Fitting a Two-Helix Minibinder to a Helical Target: A Worked Example

The surface of a helical protein sets a binder a mixed problem. Greasy side chains such as leucine, isoleucine and phenylalanine reward close, water-excluding contact, but they sit among asparagines, lysines and acids that lose their contacts with water when covered and need polar partners in exchange. A good binder must satisfy both kinds of neighbor at once. The target here was a peptidase M23 from Bacillaceae, possibly a single domain of it, and the binder was a 64-residue minibinder. All structures and binding outcomes below came from a structure prediction model; none was measured in a laboratory.

Target sequence: MVIDELIDVTNKRLSKIDELILMNANNTLKLIDLQIQSLNELEVQTEDEKVLSQLEQQVQQLKNNRIMFVLLNKYIVSNKLDDREKNILLNILKRV

Starting binder sequence: PMSEEDRAELVRLFLALLLAVLDNPDPSDEDVRRAARKLADAIEEIQERQERREEAERRFRDDD

Computed backbone of the complex, before any changes:
Amino acid sequence: MVIDELIDVTNKRLSKIDELILMNANNTLKLIDLQIQSLNELEVQTEDEKVLSQLEQQVQQLKNNRIMFVLLNKYIVSNKLDDREKNILLNILKRV
Amino acid sequence: PMSEEDRAELVRLFLALLLAVLDNPDPSDEDVRRAARKLADAIEEIQERQERREEAERRFRDDD
Repeated sequence: MVIDELIDVTNKRLSKIDELILMNANNTLKLIDLQIQSLNELEVQTEDEKVLSQLEQQVQQLKNNRIMFVLLNKYIVSNKLDDREKNILLNILKRV
Repeated sequence: PMSEEDRAELVRLFLALLLAVLDNPDPSDEDVRRAARKLADAIEEIQERQERREEAERRFRDDD
């Protein structure tokens, strides 16, 4: 009885952690999308090619971070990624 | 499917990476690189264990 109750509480805590991670991931994705939009708007206003190249690099880094968080969240929540998704995730993680 | 212990480890490593990225936006930050490497290593270990389990299951089945 006490052991069964402890197991149930532990399982509920893991489910709540998954829910919090999903909610945080969705908020993070929204923030990343707003950051990309802000940088794209700045790119339109920028004439210096060196500054423009730096802005494009930052946008690409944000896009990679977005993909990383999507795949990590999927792996944790759904407990599986196919081989292509795992390779993409590992390549991004290794380049950080 | 990965075990609950493996998922808890991935959750901890994911949160560590998330916090490192939010605190240090510089992609060359050593803490960010270390957190990303630990997570990559954990994923590879889970993948290797899954491959060993699938190989063992094939020995019990005819259709693989």

The binder's first helix follows a short N-terminal loop, and a second loop leads into helix 2. Each trial changed the running best, which at first was the starting design. The model gave that design no settled pose, so its early contacts were unknown.

The first trial was P27K + E44A, one mutation in the loop between the helices and one in helix 2. Now, when it came to P27K + E44A, predicted binding to the target got worse, and the start remained the running best. The pair added a positive charge at 27 and removed a negative one at 44. With no reliable pose before or after, no contact explains the result, and the two effects cannot be separated.

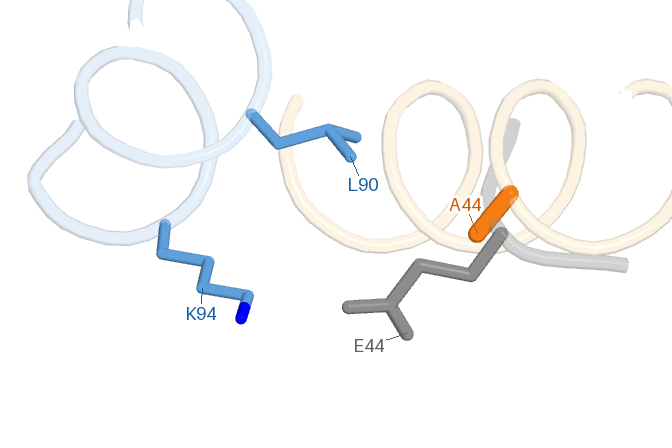
E44A in close-up, with the old side chain gray, the new one orange and target residues L90 and K94 blue. The close-ups each come from a single predicted structure, whose polar contacts are dashed; only those that persist from model to model count as bonds in the text.

The second trial was R7D, in helix 1. Where R7D was made, the binder's predicted affinity slipped, and the start was kept. The mutation replaced a long, positive side chain with a short, negative one. That reversal of charge may have mattered, but neither version had a dependable pose to show which target residue felt it.

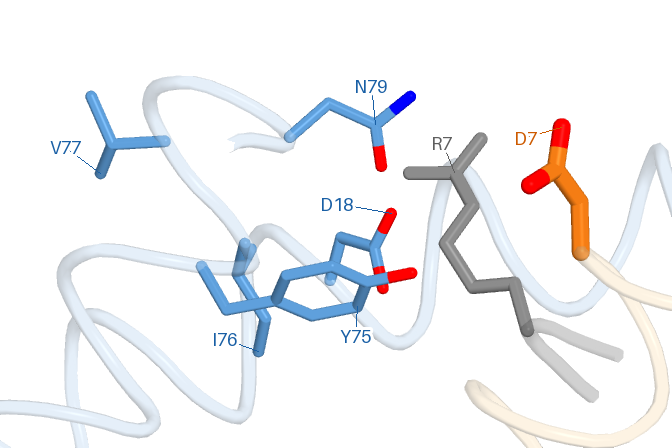
R7D in close-up, with target residues D18, Y75, I76, V77 and N79.

The third trial joined R7Q in helix 1 to I43S in helix 2. In this model, R7Q + I43S appeared to leave the binder worse at binding the target, so the start stayed in place. R7Q removed a charge while staying polar; I43S exchanged a large greasy side chain for a small polar one. Either could have been costly, and the missing poses leave the cause open.

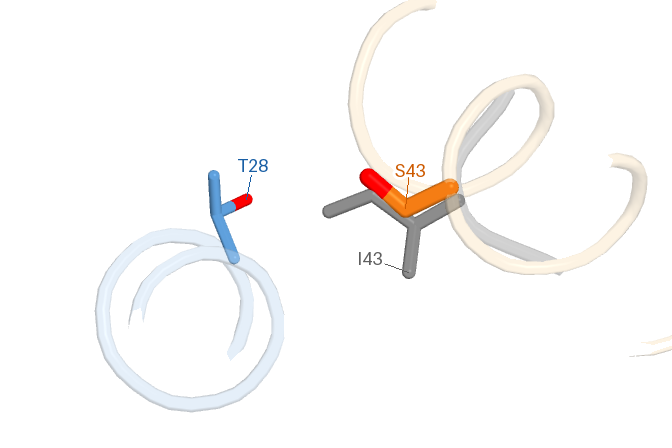
I43S in close-up, with the old binder laid onto the new pose and target residue T28 drawn.

The fourth trial was I43S + E44D, two neighbors in helix 2. Annotation for the binder: I43S + E44D was predicted to make it bind the target worse, and the start was again retained. E44D kept the negative charge but shortened the side chain, while I43S gave up greasy surface. No contacts were available to divide the blame.

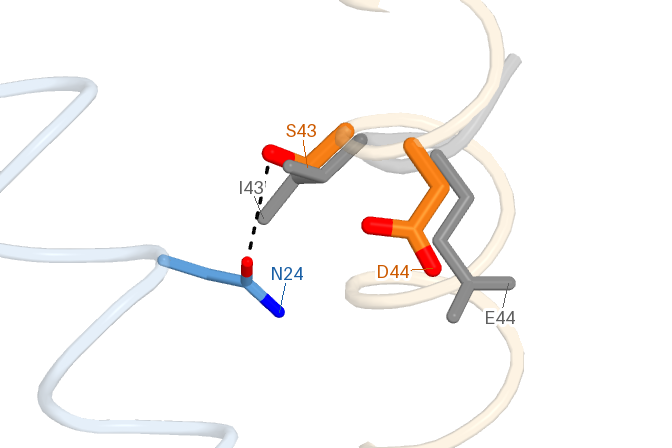
I43S and E44D in close-up, with the old binder laid onto the new pose and target residue N24 drawn.

The fifth trial was V11I + F14V, both in helix 1. With V11I + F14V applied to the binder, predicted binding went up, and this version became the running best. It also had a pose that could be read: the binder's I11 lay against the target's I76, and V14 against L72 and I76. Both positions stayed greasy, one growing and the other shrinking, which probably suited this greasy patch. The trial does not show which mutation helped.

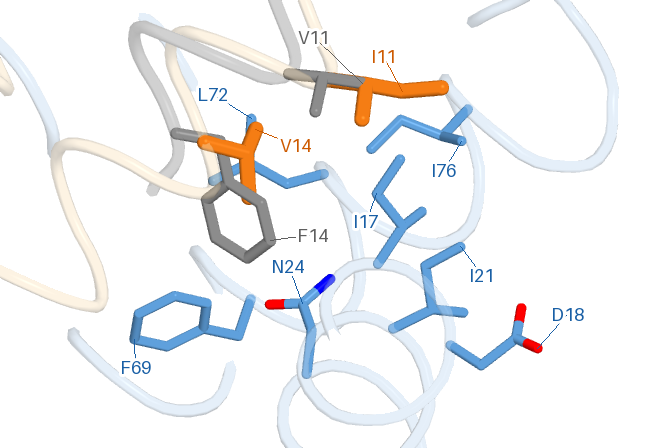
F14V and V11I in close-up, with target residues I17, D18, I21, N24, F69, L72 and I76.

The sixth trial was P27L, in the loop between the helices. Now, when it came to P27L, predicted binding got much worse, and the running best was unchanged. P27 had only grazed the target's Q61 and V96, and the variant had no trustworthy pose. Such slight contacts do not account for so large a loss.

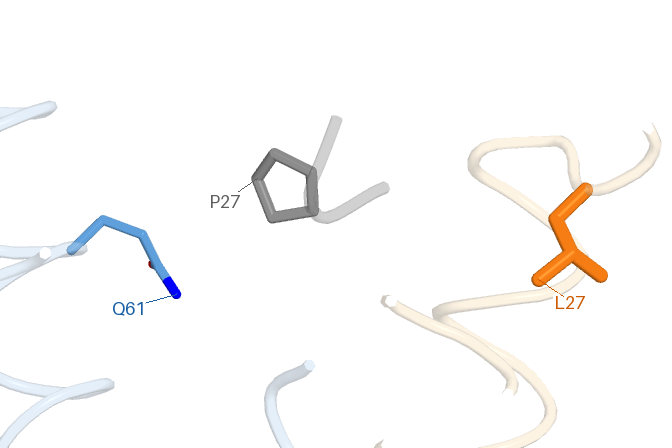
P27L in close-up, with the variant laid onto the earlier design's pose and target residue Q61 drawn.

The seventh trial was E44D, now on its own. Where E44D was made, the binder's predicted affinity fell a long way, and the running best held. E44 had rested on the target's L90 and formed a salt bridge with K94. Aspartate carries the same charge on a shorter side chain, so reach may be what was missing, though the variant had no clear pose in which to check.

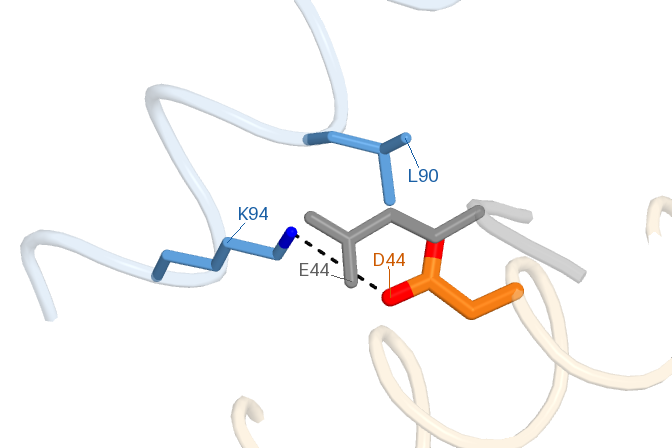
E44D in close-up, with target residues L90 and K94.

The eighth trial was R33V + A36V, both in helix 2. In this model, R33V + A36V appeared to leave the binder much worse at binding the target, and the running best carried on. R33's side chain had hydrogen-bonded to the backbone of the target's V96 and lain against that residue, which A36 also touched. Valine's side chain cannot form a hydrogen bond, a likely part of the cost, but the share due to A36V is unknown.

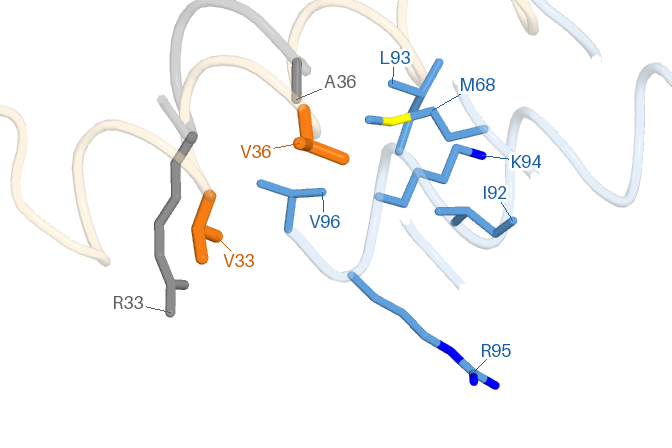
A36V and R33V in close-up, with the variant laid onto the earlier design's pose and target residues M68, I92, L93, K94, R95 and V96 drawn.

The ninth trial was P1I + L10A, in the N-terminal loop and helix 1. Annotation for the binder: P1I + L10A was predicted to make it bind the target much worse, so the running best stayed. P1 had made only marginal contact with the target's N79, whereas L10 had covered Y75. Alanine offers far less greasy surface than leucine, which may have weakened that contact, but the trial did not test L10A alone.

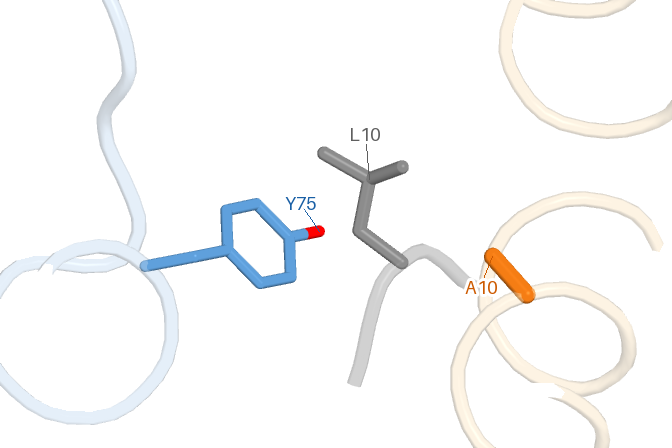
L10A in close-up, with target residue Y75.

The tenth trial was M2Y + L10F. With M2Y + L10F applied to the binder, predicted binding went down, and the running best was kept. M2 had touched the target's Y75 and N79 and shared a backbone-to-backbone hydrogen bond with N79, while L10 sat against Y75. Both new side chains are bulky and aromatic, and may have been too large for the space beside Y75. The model offered no firm pose to confirm it.

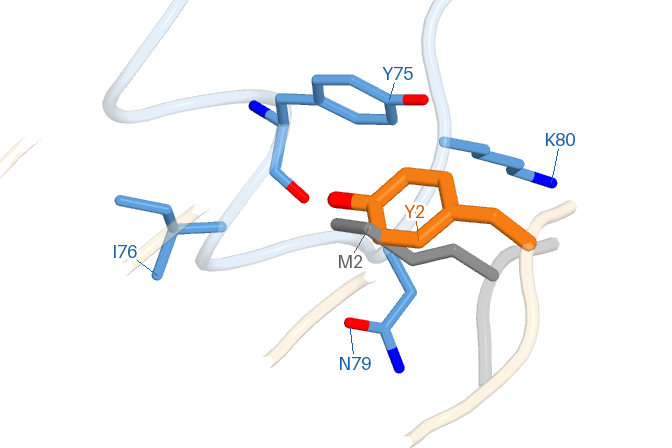
M2Y in close-up, with the variant laid onto the earlier design's pose and target residues Y75, I76, N79 and K80 drawn.

The eleventh trial was M2Q + L10W, at the same two positions. Now, when it came to M2Q + L10W, predicted binding got much worse, and the running best did not change. M2Q made a greasy side chain polar, and L10W placed a still larger ring where leucine had met Y75. Lost greasiness at 2 or excess bulk at 10 could be responsible; the pairing hides which.

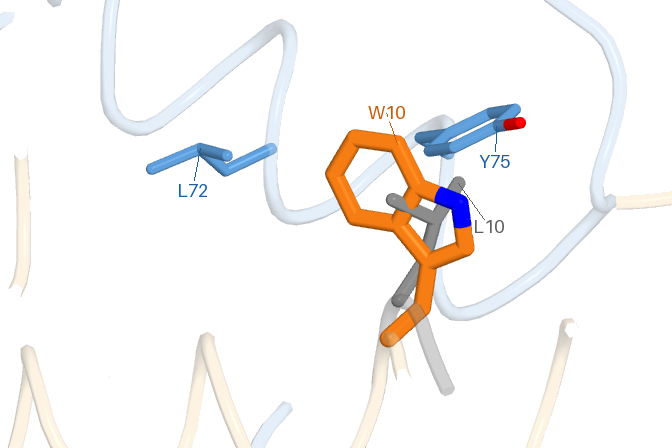
L10W in close-up, with target residues L72 and Y75.

The twelfth trial was P1S + M2K, side by side in the N-terminal loop. Where P1S + M2K was made, the binder's predicted affinity slipped, and the running best survived. P1 had little to lose at N79, but M2 had its contacts with Y75 and N79. A charged lysine is a poor substitute for methionine's greasy surface, which may explain the drop.

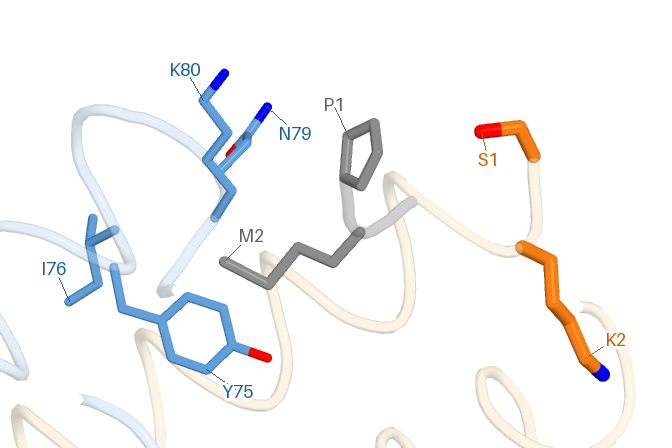
M2K and P1S in close-up, with the variant laid onto the earlier design's pose and target residues Y75, I76, N79 and K80 drawn.

The thirteenth trial was L18E, in helix 1. In this model, L18E appeared to leave the binder much better at binding the target, and it became the new running best. L18 had met only the target's F69. E18 kept that contact, reached T28 and gained a hydrogen bond to N24, a polar partner that leucine could not serve. Elsewhere, the binder's R7 now touched I76, L17 touched F69 and P27 touched Q61. As the only mutation, L18E can take the credit.

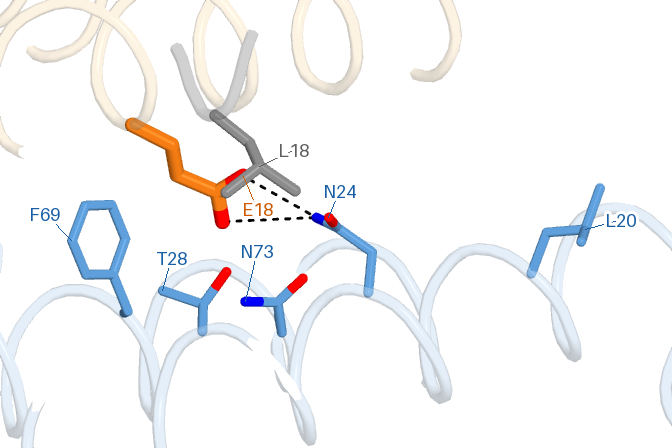
L18E in close-up, with target residues L20, N24, T28, F69 and N73.

The fourteenth trial was E18Q + L39K, in helices 1 and 2. Annotation for the binder: E18Q + L39K was predicted to make it bind the target much worse, so the running best, with E18, remained. E18Q removed the charge but kept a polar side chain of similar size. L39K put a positive charge where leucine had nestled against the target's L72 and L93, a greasy setting that probably suits lysine badly. The two were not tested apart.

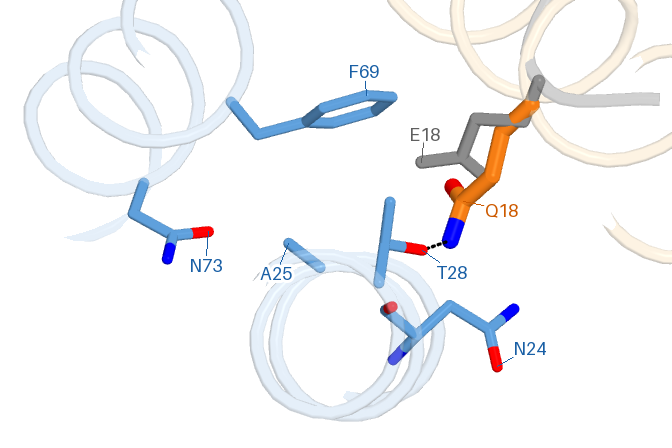
E18Q in close-up, with target residues N24, A25, T28, F69 and N73.

The fifteenth trial was L17I, in helix 1. With L17I applied to the binder, predicted binding went down, and L17 was kept. Both leucine and isoleucine touched the target's M68 and F69, and both are greasy and equal in size. The listed contacts therefore do not explain the loss.

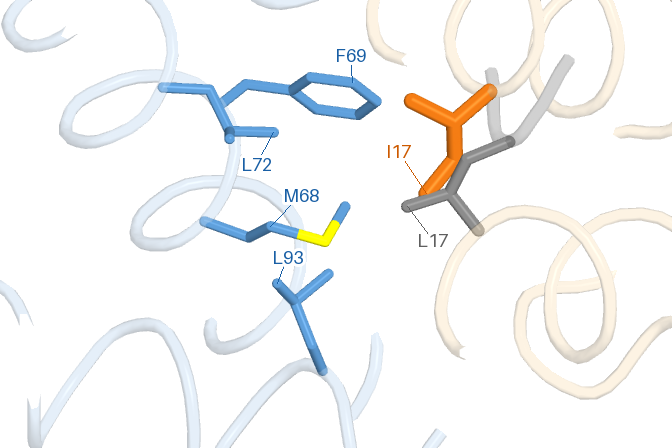
L17I in close-up, with target residues M68, F69, L72 and L93.

The sixteenth trial was V21Q + A36M, in helices 1 and 2. Now, when it came to V21Q + A36M, predicted binding got better, and the pair entered the running best. V21 had scarcely met the target's N65; Q21 hydrogen-bonded to it and also lay against F69. At 36, contact moved from L93 and V96 to M68 and L93. P27 lost its touch on Q61. A polar partner for N65 and a longer greasy side chain near M68 both make sense, but their shares are unknown.

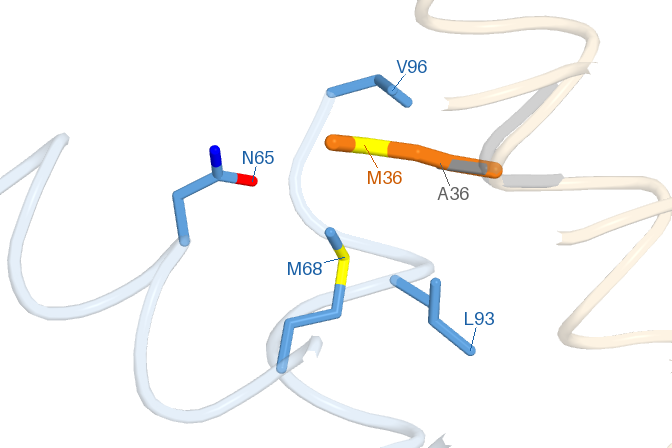
A36M in close-up, with target residues N65, M68, L93 and V96.

The seventeenth trial was L15G + Q47S, again one in each helix. Where L15G + Q47S was made, the binder's predicted affinity was preserved, roughly level with the running best, which was left as it was. L15 had only skimmed the target's N24, and G15 held no lasting contact. S47 exchanged a faint touch on L90 for a hydrogen bond to K86, while the binder's R37 came near K94, a like charge. These small gains and losses may have cancelled.

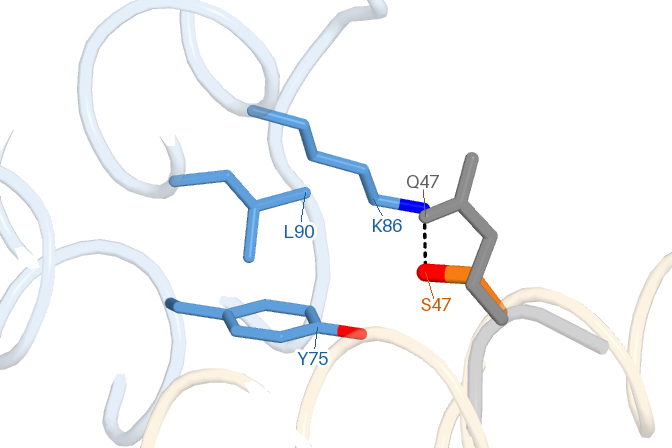
Q47S in close-up, with target residues Y75, K86 and L90.

The eighteenth trial was P1S, alone this time. In this model, P1S appeared to leave the binder about as good at binding the target as before, and the running best kept P1. The serine sat somewhat more firmly against N79 than the proline had, but a small side chain at the edge of the contact probably has little to add.

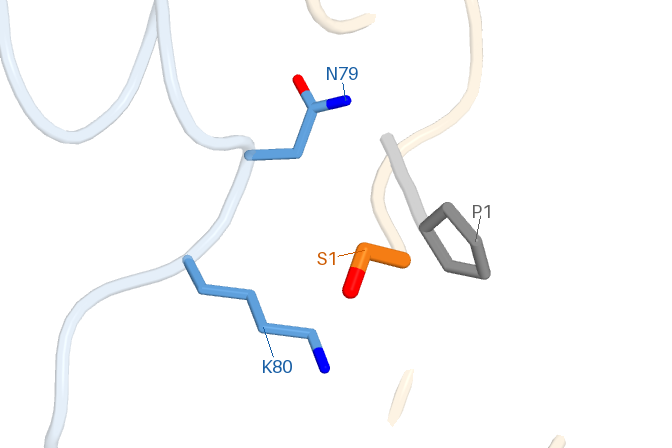
P1S in close-up, with target residues N79 and K80.

That left the version from the sixteenth trial as the overall best, predicted to bind far better than the start. It carries V11I, F14V, L18E, V21Q and A36M.

Final binder sequence: PMSEEDRAELIRLVLALELAQLDNPDPSDEDVRRAMRKLADAIEEIQERQERREEAERRFRDDD

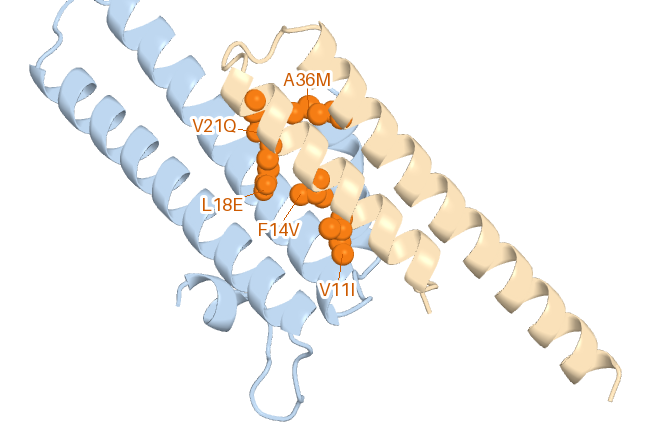
The whole final complex, with the target pale blue, the binder pale orange and the side chains that differ from the start shown as orange spheres.

What does this target want from a binder? The predictions favor a greasy stripe along helix 1: L10 against Y75 and I76, I11 against I21 and I76, V14 against L72 and I76, and L17 against M68 and F69. Leucine is the safest choice at 17, where isoleucine alone lost ground, and at 10, where alanine, phenylalanine and tryptophan all lost, though always with a second mutation. Beside the stripe, polar side chains are favored where the target is polar: E18 for N24, the clearest single gain, and Q21 for N65, with less certainty because it arrived with A36M.

In helix 2, the predictions favor greasy side chains at 36, 39 and 43, facing M68, L72, L93, Y75, L89 and L90. Methionine at 36 came out ahead and valine behind, each in a pair; lysine at 39 and serine at 43 were also tried only in company. E44 should stay glutamate, since the shorter aspartate failed alone. R33 is best kept for V96, and R7, which in the final model pairs with D18, should not become an acid.

At the N-terminus, M2 is worth keeping for Y75 and N79. P1S alone changed little, which hints that M2K caused most of the loss when the two were combined. P27 is also best left alone, although its contacts do not say why. Above all, the predictions advise against placing charge in the greasy stripe, trimming the side chain that reaches K94, or crowding Y75 with large rings.